The starting design is an antibody Fv that sits against the strands and a neighboring helix of its target, a DUF3303 domain-containing protein from Cyanobacteriota. Every structure and every verdict on binding here comes from computation, not from experiment.

Target sequence: MWLVTIYCSAESWRKEATAFNAIVAKYGVKPLATKKMKDDERRIMTFEVEDVSDAESFQDECLTLDGFTGQFESM

Starting design: VH: EVQLVQSGAEVKKPGSSVKVSCKASGYIDVILRIHWVRQAPGQGLEWIGEILLELGITKYNQKFKDRATLTVDKSTSTAYMELSSLRSEDTAVYYCARGPIYGSNGNSGVWGQGTLVTVSS VL: DIQMTQSPSSVSASVGDRVTITCKASQSIKNFLAWYQQKPGKSPKLLIYKATSLQSGVPSRFSDSGSGTDFTLTISSLQPEDFATYFCQQLYSRPTTFGGGTKVEIK

Predicted structure:
Amino acid sequence: MWLVTIYCSAESWRKEATAFNAIVAKYGVKPLATKKMKDDERRIMTFEVEDVSDAESFQDECLTLDGFTGQFESM
Amino acid sequence: EVQLVQSGAEVKKPGSSVKVSCKASGYIDVILRIHWVRQAPGQGLEWIGEILLELGITKYNQKFKDRATLTVDKSTSTAYMELSSLRSEDTAVYYCARGPIYGSNGNSGVWGQGTLVTVSS
Amino acid sequence: DIQMTQSPSSVSASVGDRVTITCKASQSIKNFLAWYQQKPGKSPKLLIYKATSLQSGVPSRFSDSGSGTDFTLTISSLQPEDFATYFCQQLYSRPTTFGGGTKVEIK
């Protein structure tokens, strides 16, 4: 089981949210949490993914979106 | 950068409990995973469990599941490890740690300074 | 649970020697392995994670090779500050597990 965390700015979210949601649907990842940071309104979105290859591919595809970054770790 | 600062050394009697704290400073991410690991004198490292600070989600090594309790106080960014029914073999240095993180924001882990817990009659 | 078998348990070496330490996993951990250095009275210090990535500030004389089940940490030319105990850790599955350690001692 793998935890994937995706970060984006508020501006990047306004531009790319539809594309991001399509990637989420494509991989069928399980959302765990979403938070907006108070100081800059960055979004922090956390997902549970069963297979490490899918976790890495999901994160990498999210990185194709402008202003998105990510990380993953076993859980 | 995240730093992990642990509570001080403790001396306990068999059958009692200990609660070790681990305060994260420099924390800017609500999704911070804290591992708990112990090292008995002259021995290797043993994973006790982990907690995800924001969500309170825990996972335990089965060896400790009945005696260990991991909790978090989100308002102070502090994780806690409580070990009950202490025995002399629980004498160890207890560490909190953030493990390695992979991906574009990948980062090395960081370890707390350790907390010596001594269990003696 | 995945067992990590680390060898040797100790090695005596001189400054300038090449030192190799091995870890074997009881089943594939792909490349999700970390190496740590620990000096007496100190917490472990991360050297390498995901089998090949050096931690920032770690000297290039430290390297790792392997994947799957067999991994090797190499110190290409041992320095006085390298006398310590070294551990591997698998980060692939829970419970995360550690090798038994290798103490590198001055000859």
């Amino acid at each position: 089981m793998w935890l994937v965390t995706i970060y984006c700015s508020a501006e990047s979210w306004r531009k790319e949210a539809t594309a991001f949601n399509a990637i989420v649907a494509k991989y069928g990842v399980k959302p765990l949490a979403t938070k907006k940071m108070k100081d800059d309104e960055r979004r922090i979105m956390t997902f549970e993914v069963e297979d490490v290859s899918d976790a890495e591919s999901f994160q990498d595809e999210c990185l194709t979106l402008d202003g998105f970054t990510g990380q993953f770790e076993s859980m | 950068e995240v730093q992990l600062v642990q509570s001080g050394a403790e001396v306990k009697k068999p059958g009692s409990s200990v609660k070790v704290s681990c305060k994260a400073s420099g924390y800017i991410d609500v999704i911070l995973r804290i591992h708990w690991v112990r090292q008995a004198p002259g021995q290797g490292l043993e994973w006790i469990g982990e907690i995800l600070l924001e969500l309170g989600i825990t996972k335990y090594n089965q060896k400790f599941k009945d005696r260990a309790t991991l909790t978090v106080d989100k308002s102070t960014s502090t994780a806690y490890m409580e070990l009950s029914s202490l025995r002399s073999e629980d004498t160890a240095v207890y560490y909190c740690a953030r493990g390695p993180i992979y991906g574009s924001n990948g980062n090395s882990g960081v370890w707390g300074q350790g907390t010596l817990v001594t269990v003696s009659s | 649970d995945i067992q990590m078998t680390q060898s040797p348990s100790s090695v005596s070496a001189s400054v300038g020697d090449r030192v190799t330490i091995t870890c074997k996993a009881s089943q594939s951990i792909k490349n999700f392995l970390a190496w740590y250095q620990q000096k007496p009275g100190k917490s472990p210090k991360l050297l390498i994670y995901k089998a090949t990535s050096l931690q920032s500030g770690v000297p290039s004389r430290f390297s790792d090779s392997g994947s799957g089940t067999d991994f090797t940490l190499t110190i290409s030319s041992l320095q006085p500050e390298d006398f310590a105990t070294y551990f591997c850790q698998q980060l692939y599955s829970r419970p995360t597990t550690f090798g038994g350690g290798t103490k590198v001692e001055i000859k």

Binder residues are marked HC (heavy chain) or LC (light chain), and unmarked residues are the target's. Numbering runs sequentially along each chain, without an antibody scheme.

CDR-H3 lies along a target strand, pairing its backbone with G70 and F72. Nearby, HC R33 forms a salt bridge with E73. The light chain covers W2 and V52 and hydrogen-bonds to S74.

## Design 1: HC I31E and HC Y102R

HC I31 has no steady contact, while HC Y102 rests against F72 and bonds to its backbone. What happens when both become charged?

Predicted affinity falls sharply, and the start remains the working design. No reliable pose emerges, so contacts cannot explain the drop. Losing the aromatic ring beside F72 is a plausible cause, though either mutation could contribute.

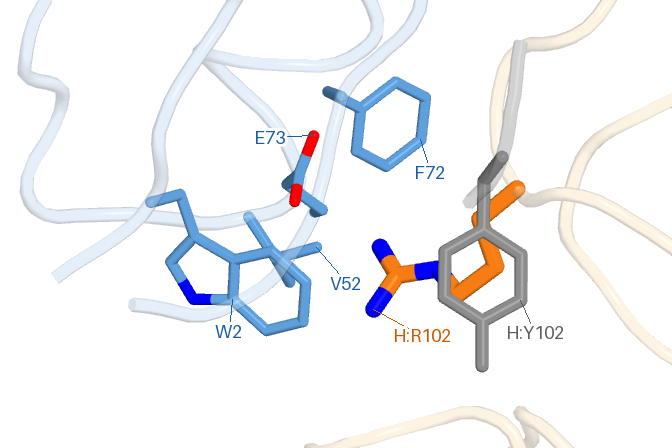
HC Y102R near target W2, V52, F72 and E73, with the old side chain in gray, the new one in orange and target residues in blue. Each close-up shows one of several predicted models, with close polar atoms joined by dashes; the discussion ignores those that don't recur across predictions.

## Design 2: HC G103E

HC G103 only brushes Q59, G70, Q71 and F72. Can a glutamate make more of those neighbors?

This design is less likely to bind, by the model, and is set aside. Its pose is uncertain. Glycine may allow a turn or a close approach that a side chain would obstruct.

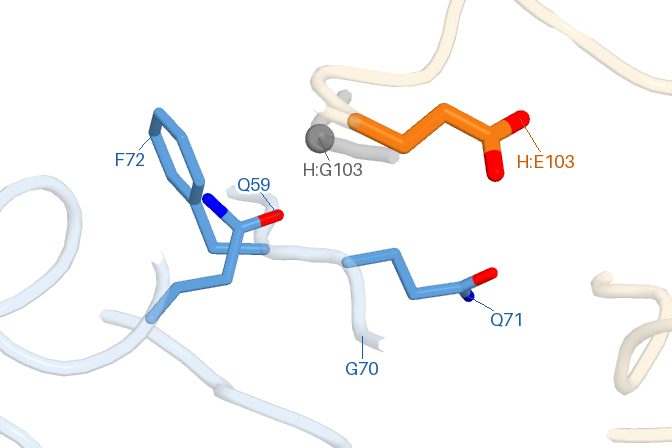
HC G103E beside target Q59, G70, Q71 and F72.

## Design 3: HC G103Y

How does an uncharged, aromatic tyrosine fare in place of the same glycine, next to Q71 and F72?

The mutation is expected to hurt, so glycine stays. Again the binder cannot be placed with confidence. Since both an acid and an aromatic do worse, limited room or backbone geometry is a likelier explanation than charge.

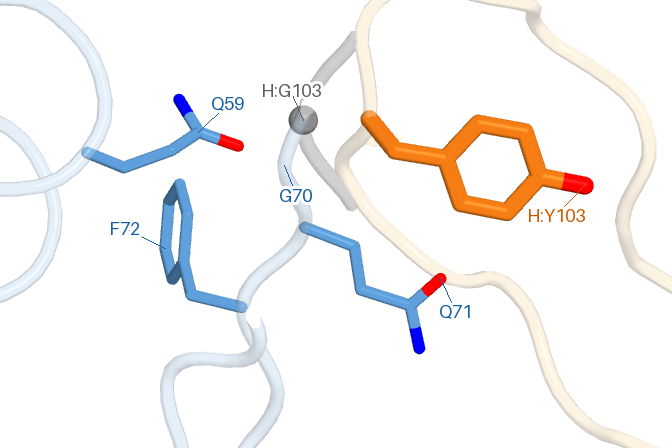
HC G103Y beside target Q59, G70, Q71 and F72.

## Design 4: HC Y102R and HC S104G

HC Y102 pairs with F72, and HC S104 touches L63 while hydrogen-bonding to Q59 and G70. What do arginine and glycine do in their places?

Predicted affinity is much lower, and neither is kept. There is no dependable pose to inspect. Both mutations fall where the loop pairs with the target strand and may loosen that pairing, but their effects cannot be separated here.

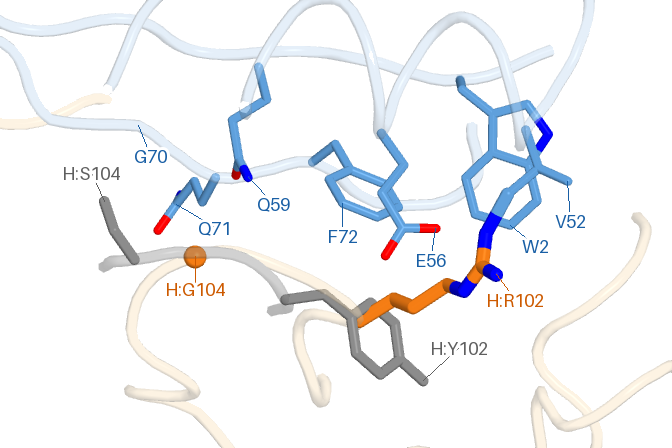
HC Y102R and HC S104G among target residues including Q59, G70, Q71 and F72.

## Design 5: HC V30T

HC V30, in CDR-H1, makes no lasting contact with the target. Does a threonine, similar in shape but carrying a hydroxyl, matter?

Predicted affinity rises, and this becomes the working design. HC T30 grazes Y7, and its neighbor HC I31 now packs against I44. So light a touch suggests that the benefit comes from the way the loop settles.

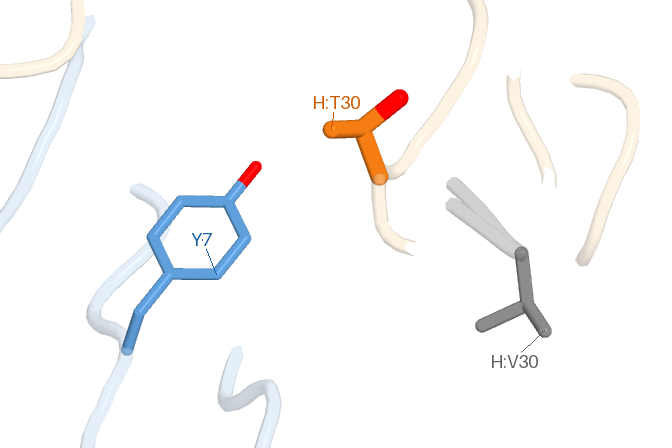
HC V30T near target Y7, with the old binder laid onto the new pose.

## Design 6: HC R33N and LC K30R

HC R33 lies against E73 and forms a salt bridge with it. LC K30, in CDR-L1, touches V52 and hydrogen-bonds to S53 on the helix. What follows from removing one arginine and introducing another?

The pair is predicted to stabilize the complex, and both mutations join the working design. HC N33 holds E73 through a hydrogen bond, while LC R30 keeps the lysine's contacts and adds a salt bridge to E56. HC Y102 gains packing with E73 and LC R94 with S74, although HC I31 leaves I44. Arginine's broad charged tip may suit the acidic spot on the helix, but neither mutation can be credited alone.

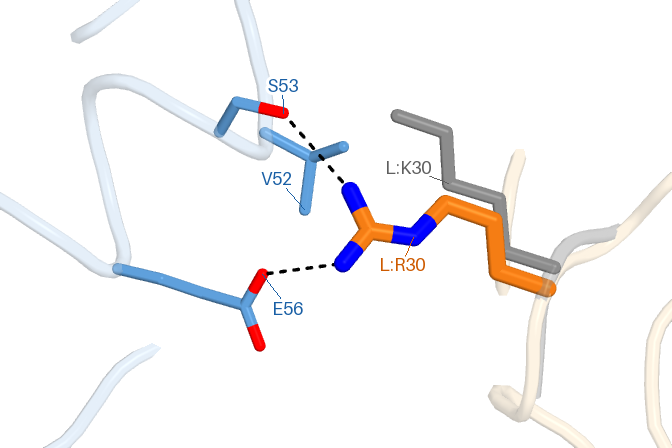
LC K30R with target V52, S53 and E56.

## Design 7: HC L55V

HC L55, in CDR-H2, leans on A33. What does a shorter hydrophobic side chain change?

Predicted affinity is about the same, and leucine stays. Valine scarcely reaches A33. HC E50 and HC L52 pick up contacts with M75 and L3, while HC T30, HC N33 and LC Y92 lose theirs with Y7, E73 and W2. The gains and losses may cancel.

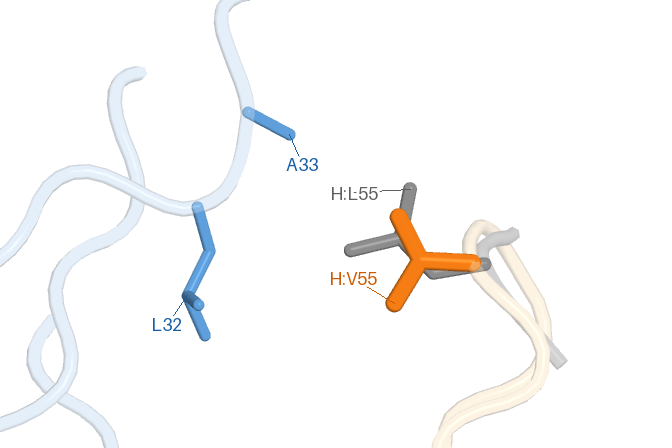
HC L55V near target L32 and A33.

## Design 8: HC Y102H and LC L91I

HC Y102 now lies against both F72 and E73, and the backbone of LC L91 hydrogen-bonds to S74. How does the interface respond to a smaller ring and an isomer of leucine?

The design is far less likely to bind, by the model, and is dropped. HC H102 holds on to F72 but not E73, and LC I91 has no steady contact. The pose shifts, breaking the HC E54 salt bridge to K35 and the HC K59 bond to M75, though LC R94 gains a salt bridge to E73. Either the smaller ring or isoleucine's branching near the backbone could have unseated the binder.

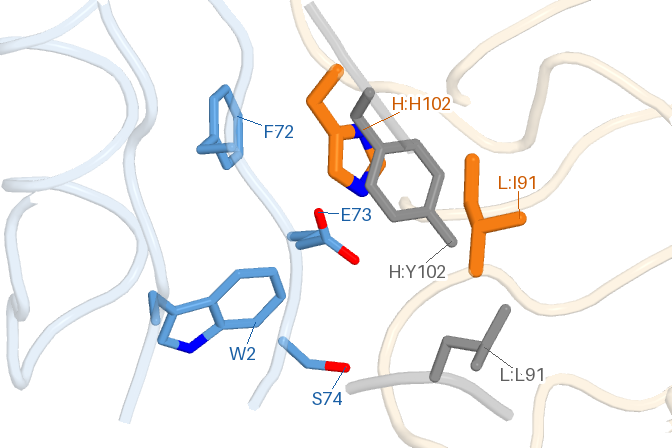
HC Y102H and LC L91I with target W2, F72, E73 and S74.

## Design 9: HC N33L and HC I101T

HC N33 hydrogen-bonds to E73, and HC I101 packs against Q71 and E73. What if the polar residue turns hydrophobic and the hydrophobic one turns polar?

Predicted affinity is higher, and the working design takes both mutations. HC L33 nestles against E73 and M75, while HC T101 keeps its packing and adds a hydrogen bond to Q71. HC E50 also meets M75. Some contacts go: HC T30 with Y7, HC N105 with T69, and LC R30 with S53. Leucine plausibly suits the nonpolar methionine, and threonine the glutamine's amide, though their shares are unknown.

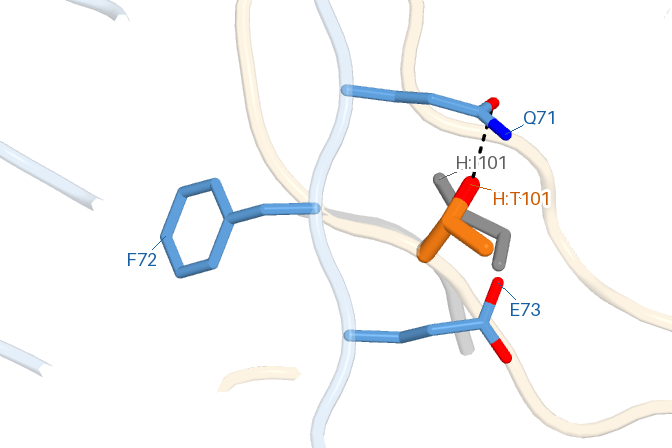
HC I101T beside target Q71, F72 and E73.

## Design 10: HC Y27F and HC S104N

HC Y27 touches M37 and hydrogen-bonds to R42, while HC S104 touches L63 and bonds to the G70 backbone. What comes of removing one hydroxyl and replacing the other with an amide?

Predicted affinity hardly moves, so the working design stands. HC F27 loses steady contact, whereas HC N104 preserves the serine's interactions and also reaches T69. Either the HC Y27 contacts are worth little or the added packing offsets their loss.

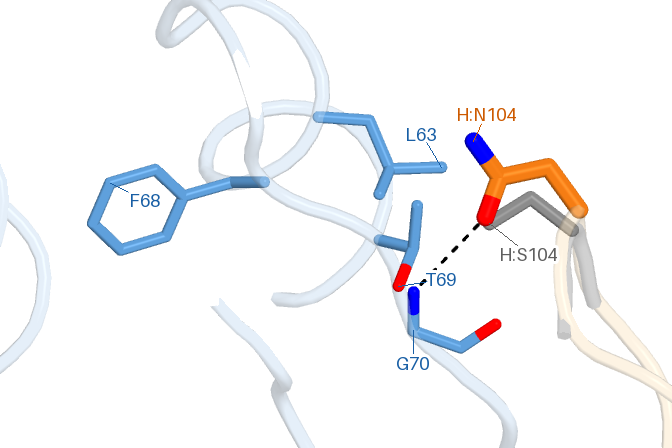
HC S104N with target L63, F68, T69 and G70.

## Design 11: HC Y102R

HC Y102 still pairs with the F72 backbone and packs against F72 and E73. What does arginine do here as the only mutation?

It is predicted to destabilize the complex greatly, and tyrosine stays. HC R102 keeps the F72 contacts but loses E73, forming no salt bridge with it. HC N105 regains its bond to T69, yet LC R30, LC L91 and LC Y92 lose contacts with V52, S74 and W2. Tyrosine's ring may help seat the light chain as well as its own loop, which would also fit the earlier arginine and histidine designs.

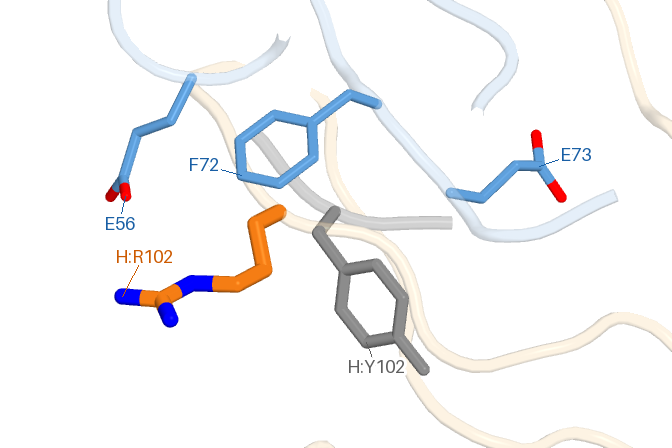
HC Y102R near target E56, F72 and E73.

## Design 12: HC N105S and LC Y92L

HC N105 lies against Y7 and G70 and pairs with the G70 backbone, while LC Y92 rests on W2. Does shrinking both make a difference?

The design is about as likely to bind, by the model, and is not adopted. HC S105 retains the Y7 contact and backbone pairing and bonds to T69. LC L92 still covers W2, and HC T30 gains a bond to Y7. The smaller residues appear to do much the same jobs.

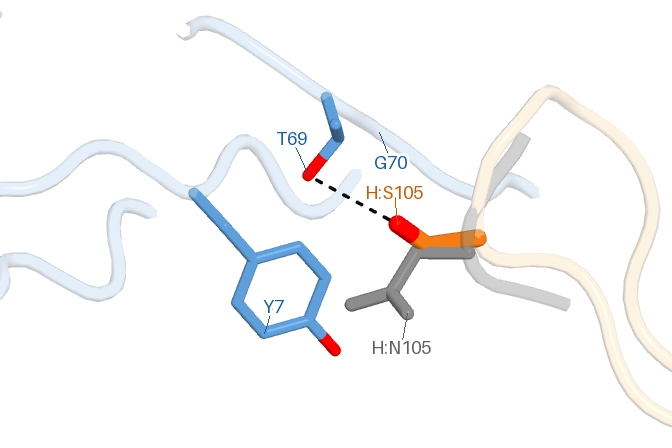
HC N105S with target Y7, T69 and G70.

## Design 13: HC T101Y

HC T101 hydrogen-bonds to Q71 and packs against Q71 and E73. How does a bulky tyrosine compare?

Predicted affinity is essentially unchanged, and threonine remains. Tyrosine keeps the packing without the hydrogen bond, and HC N105 loses its backbone pairing with G70. Gains elsewhere may compensate, including salt bridges from HC R98 to E73 and from LC K50 to E56.

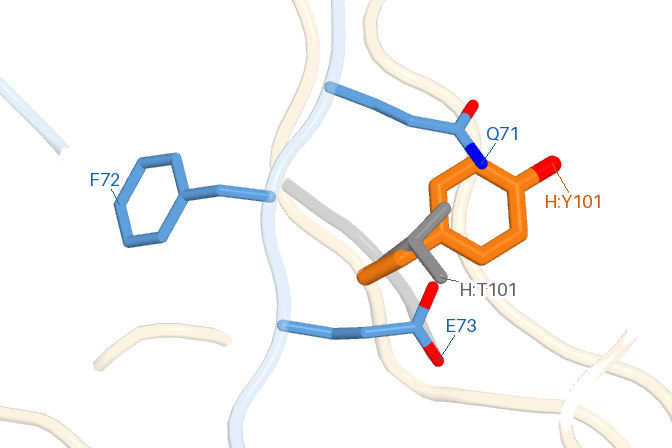
HC T101Y beside target Q71, F72 and E73.

## Design 14: HC Y27M and HC K59F

HC Y27 contacts M37 and R42, and HC K59 hydrogen-bonds to the backbone of M75, the last residue in the target sequence. What happens when both become nonpolar?

Predicted affinity falls, and the pair is discarded. Neither new residue makes steady contact. LC R94 moves a hydrogen bond from the S74 backbone to that of M75, HC T101 loses its bond to Q71, and LC Y92 leaves W2. Design 10 shed the HC Y27 contacts at no net cost, so suspicion falls on HC K59F, whose ring cannot replace lysine's hydrogen bond. That mutation is not tested alone, however.

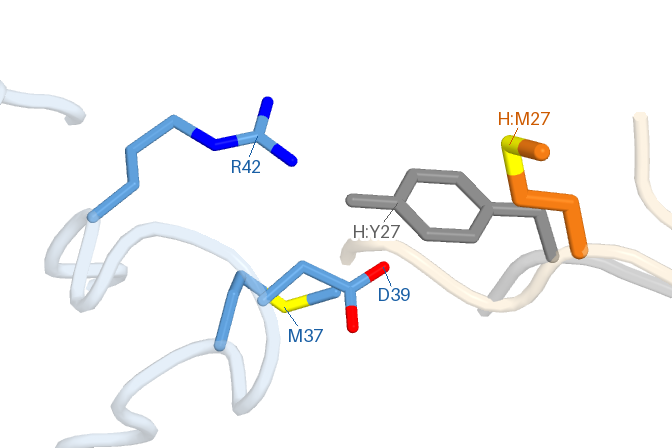
HC Y27M near target M37, D39 and R42.

## Design 15: HC L33Y and LC R30Y

HC L33 sits against E73 and M75, while LC R30 touches V52 and forms a salt bridge with E56. What does tyrosine offer at both sites?

The pair is expected to hurt badly, leaving the working design unchanged. HC Y33 keeps the leucine's contacts and reaches L3, but HC E50 and HC K59 lose hold of M75. LC Y30 makes no steady contact. The missing salt bridge, crowding around M75, or both could be responsible.

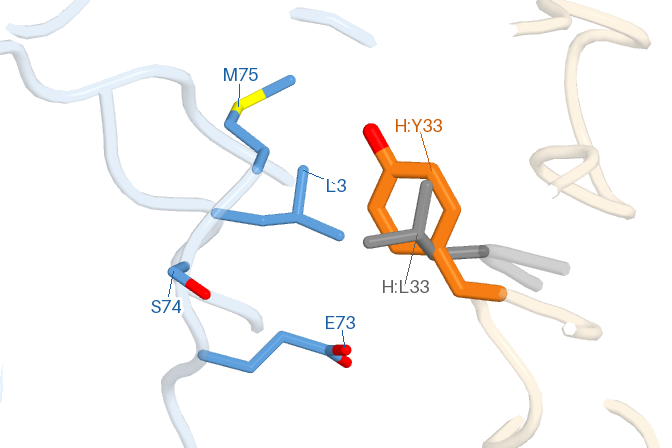
HC L33Y with target L3, E73, S74 and M75.

## What the target wants

The best overall is design 9, which carries HC V30T, HC R33L, HC I101T and LC K30R. Its predicted affinity is far higher than that of the start.

Final design: VH: EVQLVQSGAEVKKPGSSVKVSCKASGYIDTILLIHWVRQAPGQGLEWIGEILLELGITKYNQKFKDRATLTVDKSTSTAYMELSSLRSEDTAVYYCARGPTYGSNGNSGVWGQGTLVTVSS VL: DIQMTQSPSSVSASVGDRVTITCKASQSIRNFLAWYQQKPGKSPKLLIYKATSLQSGVPSRFSDSGSGTDFTLTISSLQPEDFATYFCQQLYSRPTTFGGGTKVEIK

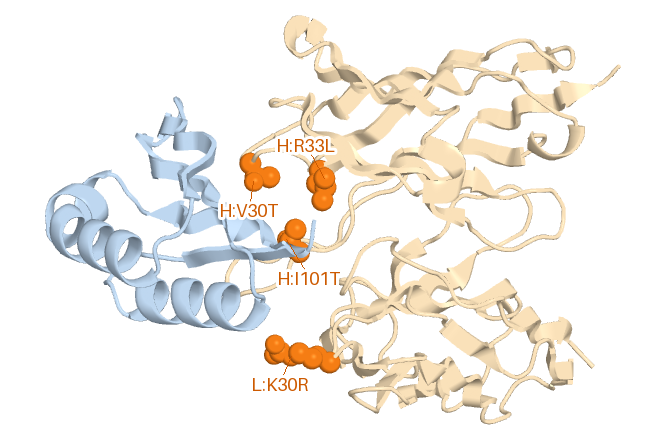
The whole final complex, with the target in pale blue, the binder in pale orange and side chains that differ from the start as orange spheres.

The predictions favor a CDR-H3 that pairs its backbone with G70 and F72, with tyrosine at HC 102 and glycine at HC 103. These are the clearest preferences, each supported by single mutations. Small polar residues, serine or asparagine, suit HC 104 and HC 105, and HC 101 accepts threonine or tyrosine against Q71 and E73.

Around that core, the predictions favor threonine at HC 30. On the weaker evidence of paired mutations, they also favor a medium-sized hydrophobic residue at HC 33 against E73 and M75, arginine at LC 30 facing E56, lysine at HC 59 for the M75 backbone, and leucine at LC 91 beside S74. LC F32 supplies aromatic packing against W2, V52 and F72, and LC R94 holds S74 and M75, though neither is varied. HC 55 and LC 92 appear to tolerate smaller hydrophobic residues.

The predictions argue most directly against arginine at HC 102 and large side chains at HC 103. Histidine at HC 102, isoleucine at LC 91, and aromatic rings at HC 33, HC 59 or LC 30 also call for caution, since each appears in a pair that lowers predicted affinity.